A protein surface that mixes tyrosine rings with lysine and arginine poses two chemical problems at once: a binder has to cover the rings, and it has to leave the nearby charges with partners or access to water. The target here, a symmetrical bis(5'-nucleosyl)-tetraphosphatase from Bacillota, presents such a surface. All structures and outcomes below are computed predictions, untested by experiment.

Target sequence: MVDIEQMQIKLKTQIGEKLFFHCNNTMNTAKELALFYGVDTEQASIAGLLHDCGKLKNIGSLEHAALGSKLANTEYNIEDKEILDAILYHTTGRKNMTMLEKIIYISDKIEPNRHYYGVAELRKLVYNDIDYAIIKSLENTFSYLKSKDIEIDKQSIDTLEYLKCNK

Starting minibinder, 85 residues: MKVEVFIEENKVIVIVGDYKITLEKKGDKIFGSVLDLDIGLEDPWPMDVEDAKNPKKIQALKEGYKDTPEKFEYIKEMIKILLSR

Modelled complex:
């Protein structure tokens, strides 16, 4: 179960081809960033691949990240807490993220099959300043949620404030 | 392929294939999203209305839709509708 190819086969059967395509793209994006930033590429590959393994139909954003971390442990035998935390916090971030956690957070947003205004700029920015890429991503998300009168999770607010204060 | 279009005073929705594109003008911003109805993955984005009036900025949207150029064309037309109001 540590074999990435076997993880890919299992994941594809569990979440289907379309969501798997996103997860696999996230894995490859995370691997490239990990190589650039000097982070363990196996950790980044596993965390990226499994980050959405808990994404069930109609599940909430916080719930799927927590379920995904649990399933990565129980179904994929991942015991590495750094990987499990990168999955757990991939939707909101947290205060004082590790580089692995930052990589997984932003890889989810910029993998090649994501299509939105500004994504091309984020893909460039992440190789200059990953913290500013995350800040810009959070600010865009907050602006969108506010436009829909959706309450913003406190942990996401804490992430943004921490990143801005510790630049 | 069936295309459903819903036009309101400050909002345009296009449903086509497995995705729902929503653009909504609120104040000085246009809030867009592309939602994959099959897997629930959503790509939201804000854009300044002034940027939406700039053809260079609109053409820059194309870079995010190279694999799905029809999405770009829908979004371009939806912006024209919102700005004509």
């Amino acid at each position: 179960m540590v074999d990435i190819e076997q993880m890919q086969i299992k994941l594809k059967t569990q979440i289907g081809e379309k969501l798997f395509f996103h997860c696999n793209n996230t894995m490859n994006t995370a691997k490239e960033l990990a190589l650039f930033y000097g982070v363990d590429t196996e950790q980044a590959s596993i965390a990226g691949l499994l980050h959405d393994c808990g994404k069930l139909k109609n599940i909430g954003s916080l719930e799927h990240a927590a379920l995904g971390s649990k399933l990565a442990n129980t179904e994929y035998n991942i015991e590495d807490k750094e990987i499990l935390d990168a999955i757990l916090y991939h939707t909101t971030g947290r205060k004082n993220m590790t580089m692995l956690e930052k990589i997984i957070y932003i890889s989810d947003k910029i993998e090649p099959n994501r299509h939105y205004y500004g994504v091309a700029e984020l893909r460039k920015l992440v190789y200059n300043d990953i913290d500013y890429a995350i800040i810009k991503s959070l600010e865009n998300t907050f602006s969108y949620l506010k436009s829909k009168d959706i309450e913003i999770d406190k942990q996401s607010i804490d992430t943004l404030e921490y990143l801005k204060c510790n630049k | 392929m069936k295309v459903e279009v819903f036009i309101e005073e400050n909002k345009v929705i296009v449903i086509v294939g497995d995705y729902k594109i929503t653009l909504e003008k609120k104040g000085d911003k246009i809030f867009g999203s592309v939602l994959d109805l099959d897997i629930g993955l959503e790509d939201p984005w804000p854009m300044d209305v002034e940027d939406a009036k700039n053809p260079k900025k609109i053409q820059a949207l194309k870079e995010g839709y190279k694999d799905t150029p029809e999405k770009f064309e829908y979004i371009k037309e939806m912006i024209k509708i919102l700005l004509s109001r």

The binder's fifth strand runs along the target loop from R114 to Y117, which its second helix also reaches. Its fourth strand faces the target helix bearing S143, Y144 and S147, and several binder aspartates gather around target K18. Each design is made from, and compared with, the best one so far, called the parent.

Q: Is the F31→A variant predicted to be a stronger binder than the parent?

A: No, weaker. Binder F31, on the fourth strand, lies against target S143, Y144 and S147, whereas alanine only grazes S147. Binder P46 picks up contact with S143, but binder Y65 loses its hydrogen bond to the target H115 backbone. A methyl group probably covers too little of the helix.

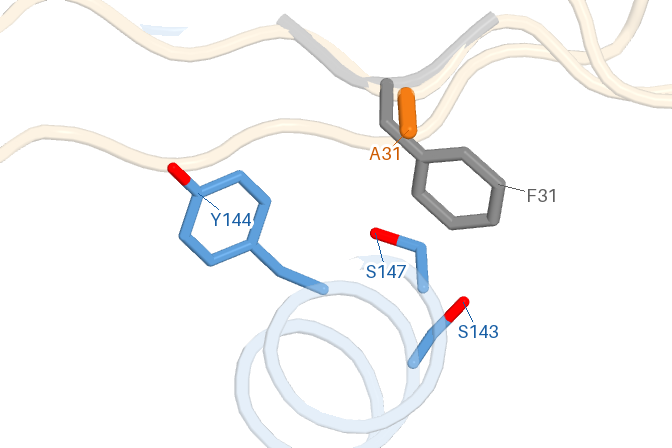
F31→A beside target S143, Y144 and S147, with the old side chain gray, the new one orange and target residues blue. The close-ups each come from a single predicted structure, whose polar contacts are dashed; the text follows the consensus of the predictions, so the two can differ.

Q: Does F31→L raise, lower or preserve predicted binding?

A: It lowers it. Leucine rests on target S147 but gives up S143 and Y144, and binder D43 stops packing against target R114. Together with the alanine result, this suggests that hydrophobicity alone is insufficient and that a broad, flat ring fits better.

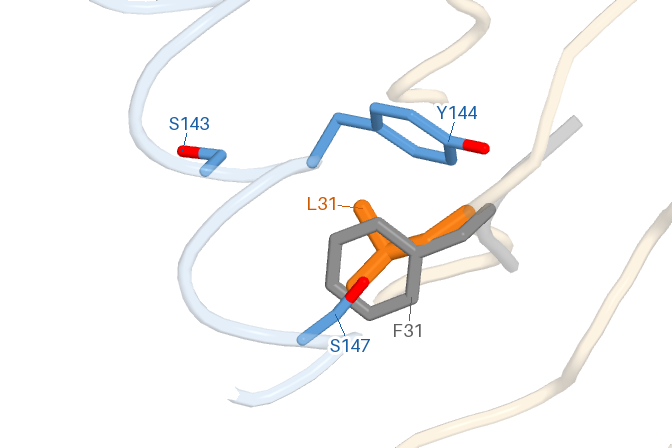
F31→L with target S143, Y144 and S147.

Q: Relative to the parent, would S33→Y be expected to raise or lower binding?

A: Lower it, most likely, and by a large margin. Serine and tyrosine at this fourth-strand position both touch target Y144, so the added bulk finds no new partner, while binder D43 loses its packing against target R114. The ring may crowd a space suited to a small residue.

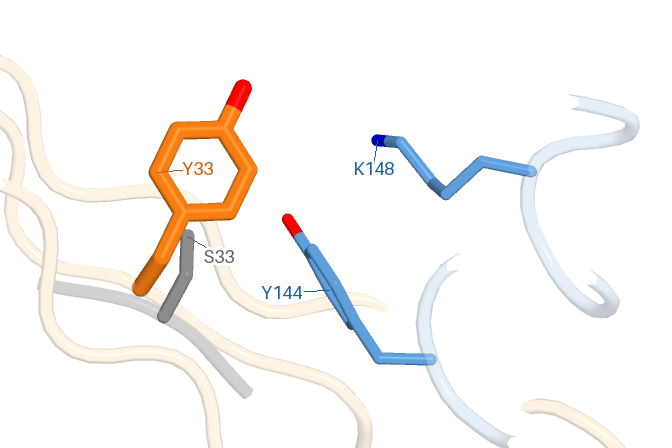
S33→Y with target Y144 and K148.

Q: How does M47→Y look for binding?

A: Poor; predicted binding deteriorates. Tyrosine keeps the contact that this fifth-strand methionine makes with target Y117, but binder D43 no longer packs against target R114, and binder Y65 loses its hydrogen bond to target H115. A rigid ring may displace neighbours that flexible methionine accommodates.

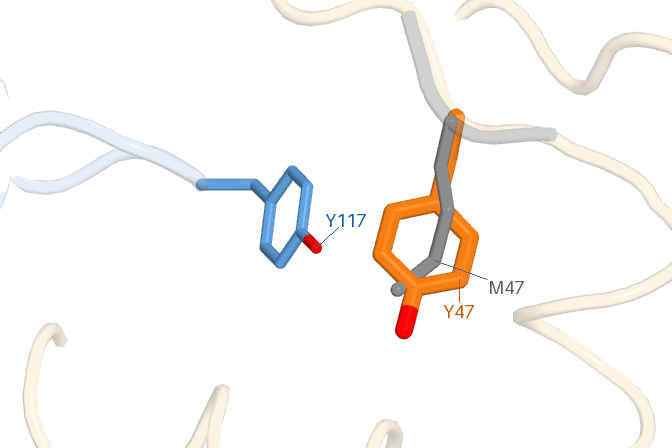
M47→Y with target Y117.

Q: Compare the M47→K variant with the parent: which is predicted to bind more tightly?

A: The parent, by far. Lysine leaves target Y117 and finds no lasting partner. Binder D43 gains a hydrogen bond to the target H115 backbone, but binder F31, D43 and W45 lose packing against target Y144, R114 and Y116, respectively. The likely cause is a charge that is costly to bury where methionine offers a nonpolar surface.

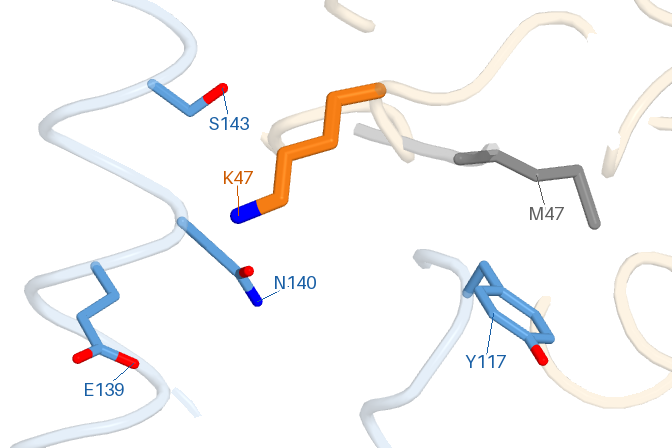
M47→K with target Y117, E139, N140 and S143.

Q: Is the K71→D variant expected to be a stronger binder than the parent?

A: No, weaker. Binder K71, in the third helix, only brushes target H115, and aspartate makes no persistent contact. The contacts do not explain the decline, though reversing the charge or introducing a poor helix former could unsettle the binder.

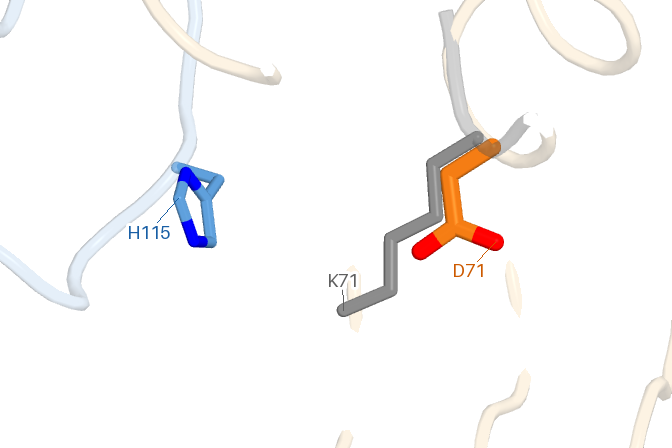
K71→D with target H115.

Q: Do F31→Y and G64→A together raise, lower or preserve predicted binding?

A: They raise it greatly, and this design becomes the parent. Tyrosine keeps phenylalanine's contacts with target S143, Y144 and S147, adding a hydroxyl that may suit this partly polar surface. Alanine, in the second helix, keeps glycine's backbone hydrogen bond to target H115 and may steady that helix. Neighbouring binder Y65 now also rests against target Y116. Neither mutation is tried alone, so the credit cannot be divided.

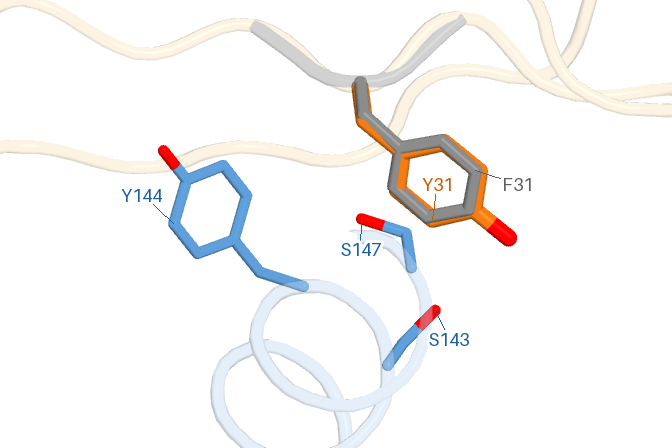
F31→Y with target S143, Y144 and S147.

Q: Relative to this parent, would K71→Q be expected to raise or lower binding?

A: Neither; binding would likely stay about the same, and K71 remains. Neither residue holds a contact with the target, and a hydrogen bond from binder D51 to target Y117 disappears at no evident cost. The earlier decline may therefore reflect aspartate itself more than the loss of lysine, although the parents differ.

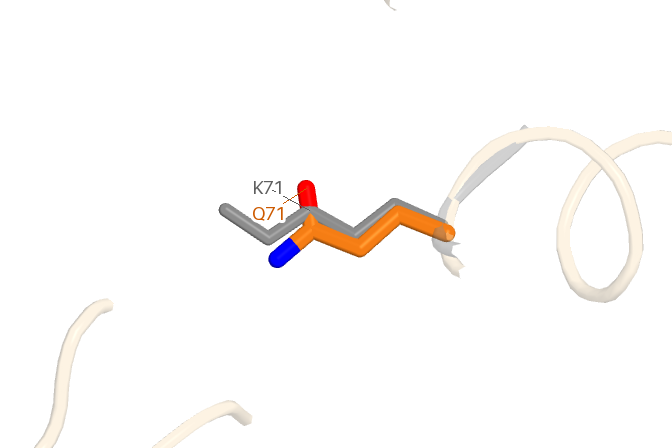
K71→Q, with no target residue near enough to draw.

Q: How does P44→F look for binding?

A: Promising: predicted binding improves, and the mutation is kept. Proline in the fifth strand touches target Y144, while phenylalanine also reaches T141. Binder D43 gains a hydrogen bond to the target H115 backbone, although binder Y31 loses target Y144 and binder D51 its bond to target Y117. The gain could come from the ring or from removing proline, which lacks a backbone NH and fits strands poorly.

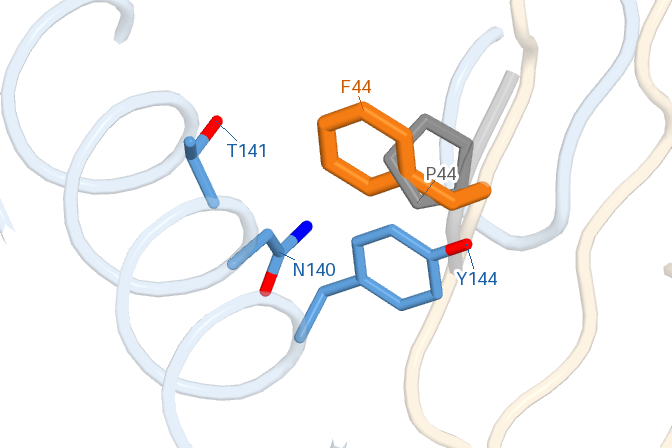
P44→F with target N140, T141 and Y144.

Q: Compare the D43→N variant with the parent: which is predicted to bind more tightly?

A: Neither; they look equivalent, so D43 stays. The fifth-strand aspartate forms a salt bridge with target R114 and bonds to the H115 backbone. Asparagine instead hydrogen-bonds to R114, still lying against H115 and Y116, and the backbone of binder G40 gains a bond to target K55. A neutral polar group apparently suffices.

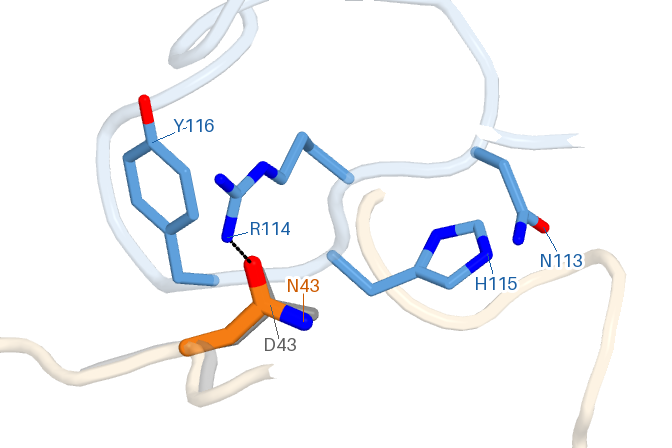
D43→N with target N113, R114, H115 and Y116.

Q: Is the Y65→F variant predicted to be a stronger binder than the parent?

A: Yes, stronger, and it becomes the parent. This second-helix ring stays against target H115 and Y116 but loses its hydrogen bond to the H115 backbone, while binder D51 regains its bond to target Y117. Perhaps the hydroxyl's bond does not repay the cost of taking it out of water.

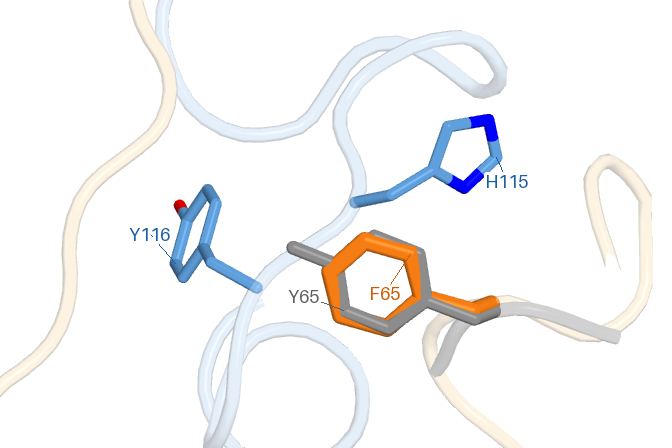
Y65→F with target H115 and Y116.

Q: Does F44→S raise, lower or preserve predicted binding?

A: It preserves it, and F44 is retained. Serine touches target Y144 but not T141. Binder E42 loses packing against target Y144, while binder P46 and D51 gain it against target S143 and Y117, respectively. Since so small a residue does about as well, the earlier gain probably owes more to removing proline than to adding a ring.

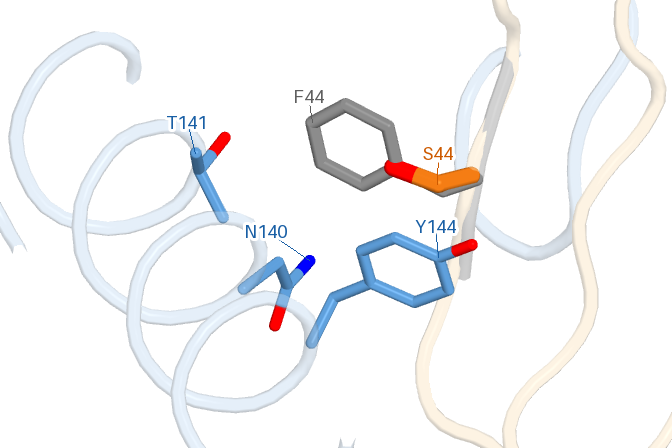
F44→S with target N140, T141 and Y144.

Q: Relative to the parent, would V49→I with Q59→E be expected to raise or lower binding?

A: Neither; the pair would likely leave binding unchanged, and is not kept. These positions, in the first and second helices, have no stable target contact before or after, which may be why extra bulk and charge matter little. A new hydrogen bond from binder Y31 to target S143 brings no clear benefit.

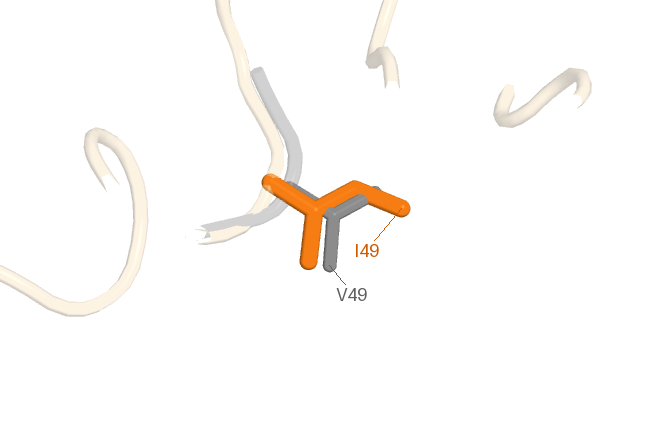
V49→I, with no target residue near enough to draw.

Q: How does E24→N look for binding?

A: Unremarkable, with predicted binding unchanged, so E24 stays. The third-strand glutamate forms a salt bridge with target K148, whereas the shorter, neutral asparagine only skims S147. Binder Y31 gains a hydrogen bond to target S143. That bond may compensate, or competition from water may leave the salt bridge worth little.

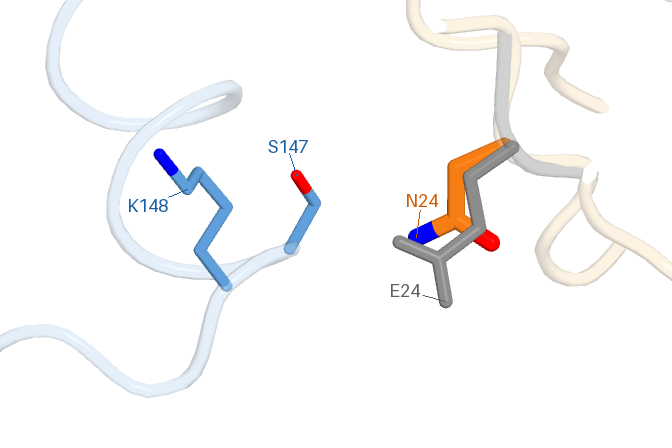
E24→N with target S147 and K148.

Q: Compare the E42→W variant with the parent: which is expected to bind more tightly?

A: Neither; they look equivalent, and the parent stands. Tryptophan loses glutamate's hydrogen bond to target Y144 but still leans on that ring, and the backbone bond to target R114 survives. Binder Y31 slips off target S143. This fifth-strand position seems to work through its backbone and general packing, which both residues supply.

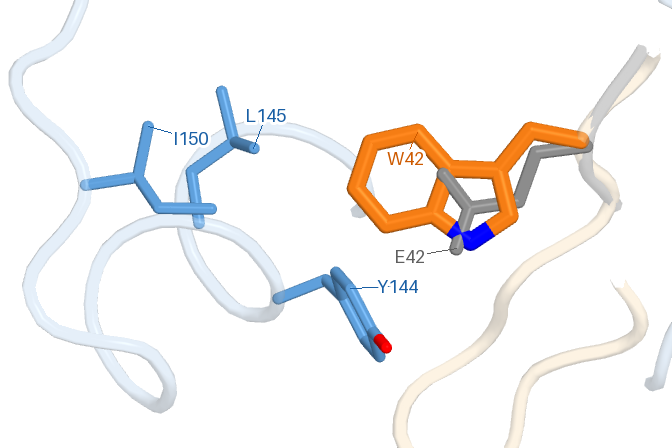
E42→W with target Y144, L145 and I150.

Q: Is the D38→Q variant predicted to be a stronger binder than the parent?

A: No, equivalent, and it is not carried forward. The loop aspartate forms a salt bridge with target K18, while glutamine makes only glancing contact with target K18 and K57. Binder D18 and D36 also pair with K18, which probably makes this charge dispensable.

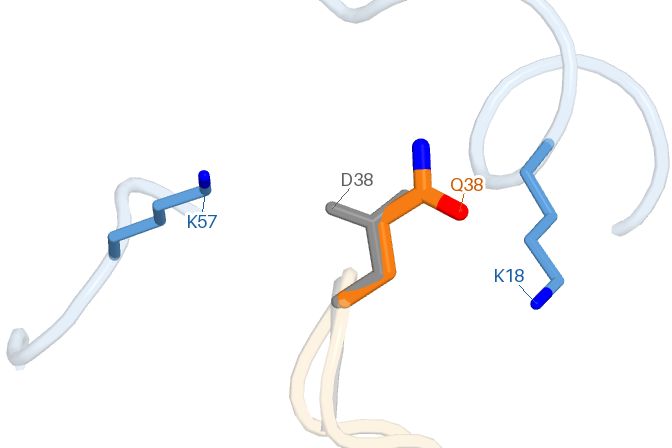
D38→Q with target K18 and K57.

The best design overall carries F31→Y, P44→F, G64→A and Y65→F. It is predicted to bind far better than the starting design, and its interface is modelled with confidence.

Final sequence: MKVEVFIEENKVIVIVGDYKITLEKKGDKIYGSVLDLDIGLEDFWPMDVEDAKNPKKIQALKEAFKDTPEKFEYIKEMIKILLSR

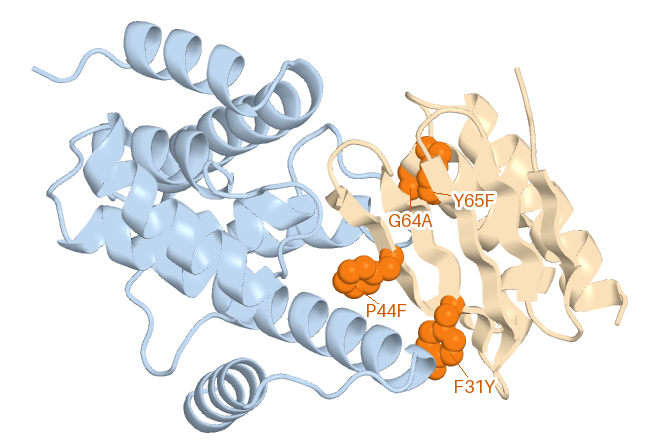
The whole final complex, with the target pale blue, the binder pale orange and the side chains that differ from the start as orange spheres.

The predictions favor a binder that covers both the target's R114 to Y117 loop and its helix around Y144. Against the helix, they prefer an aromatic ring at binder position 31 and a small residue at 33. At 44, phenylalanine improves on proline, and serine does about as well. Against the loop, they favor flexible, nonpolar methionine at 47 and phenylalanine at 65, alongside backbone hydrogen bonds from 42 and 64. Tyrosine at 31 and alanine at 64 are supported as a pair. Binder W45 and L61 also cover the loop, and I39 and L41 meet the target helix bearing K18 and H22, but none of these is tested by mutation.

The acidic side chains at binder positions 24, 38, 42 and 43 can each give way to a neutral one with little predicted effect, though they are never replaced together. What the predictions disfavor is losing the ring at 31, placing a bulky ring at 33 or 47, putting aspartate at 71, and bringing lysine to position 47 beside target Y117.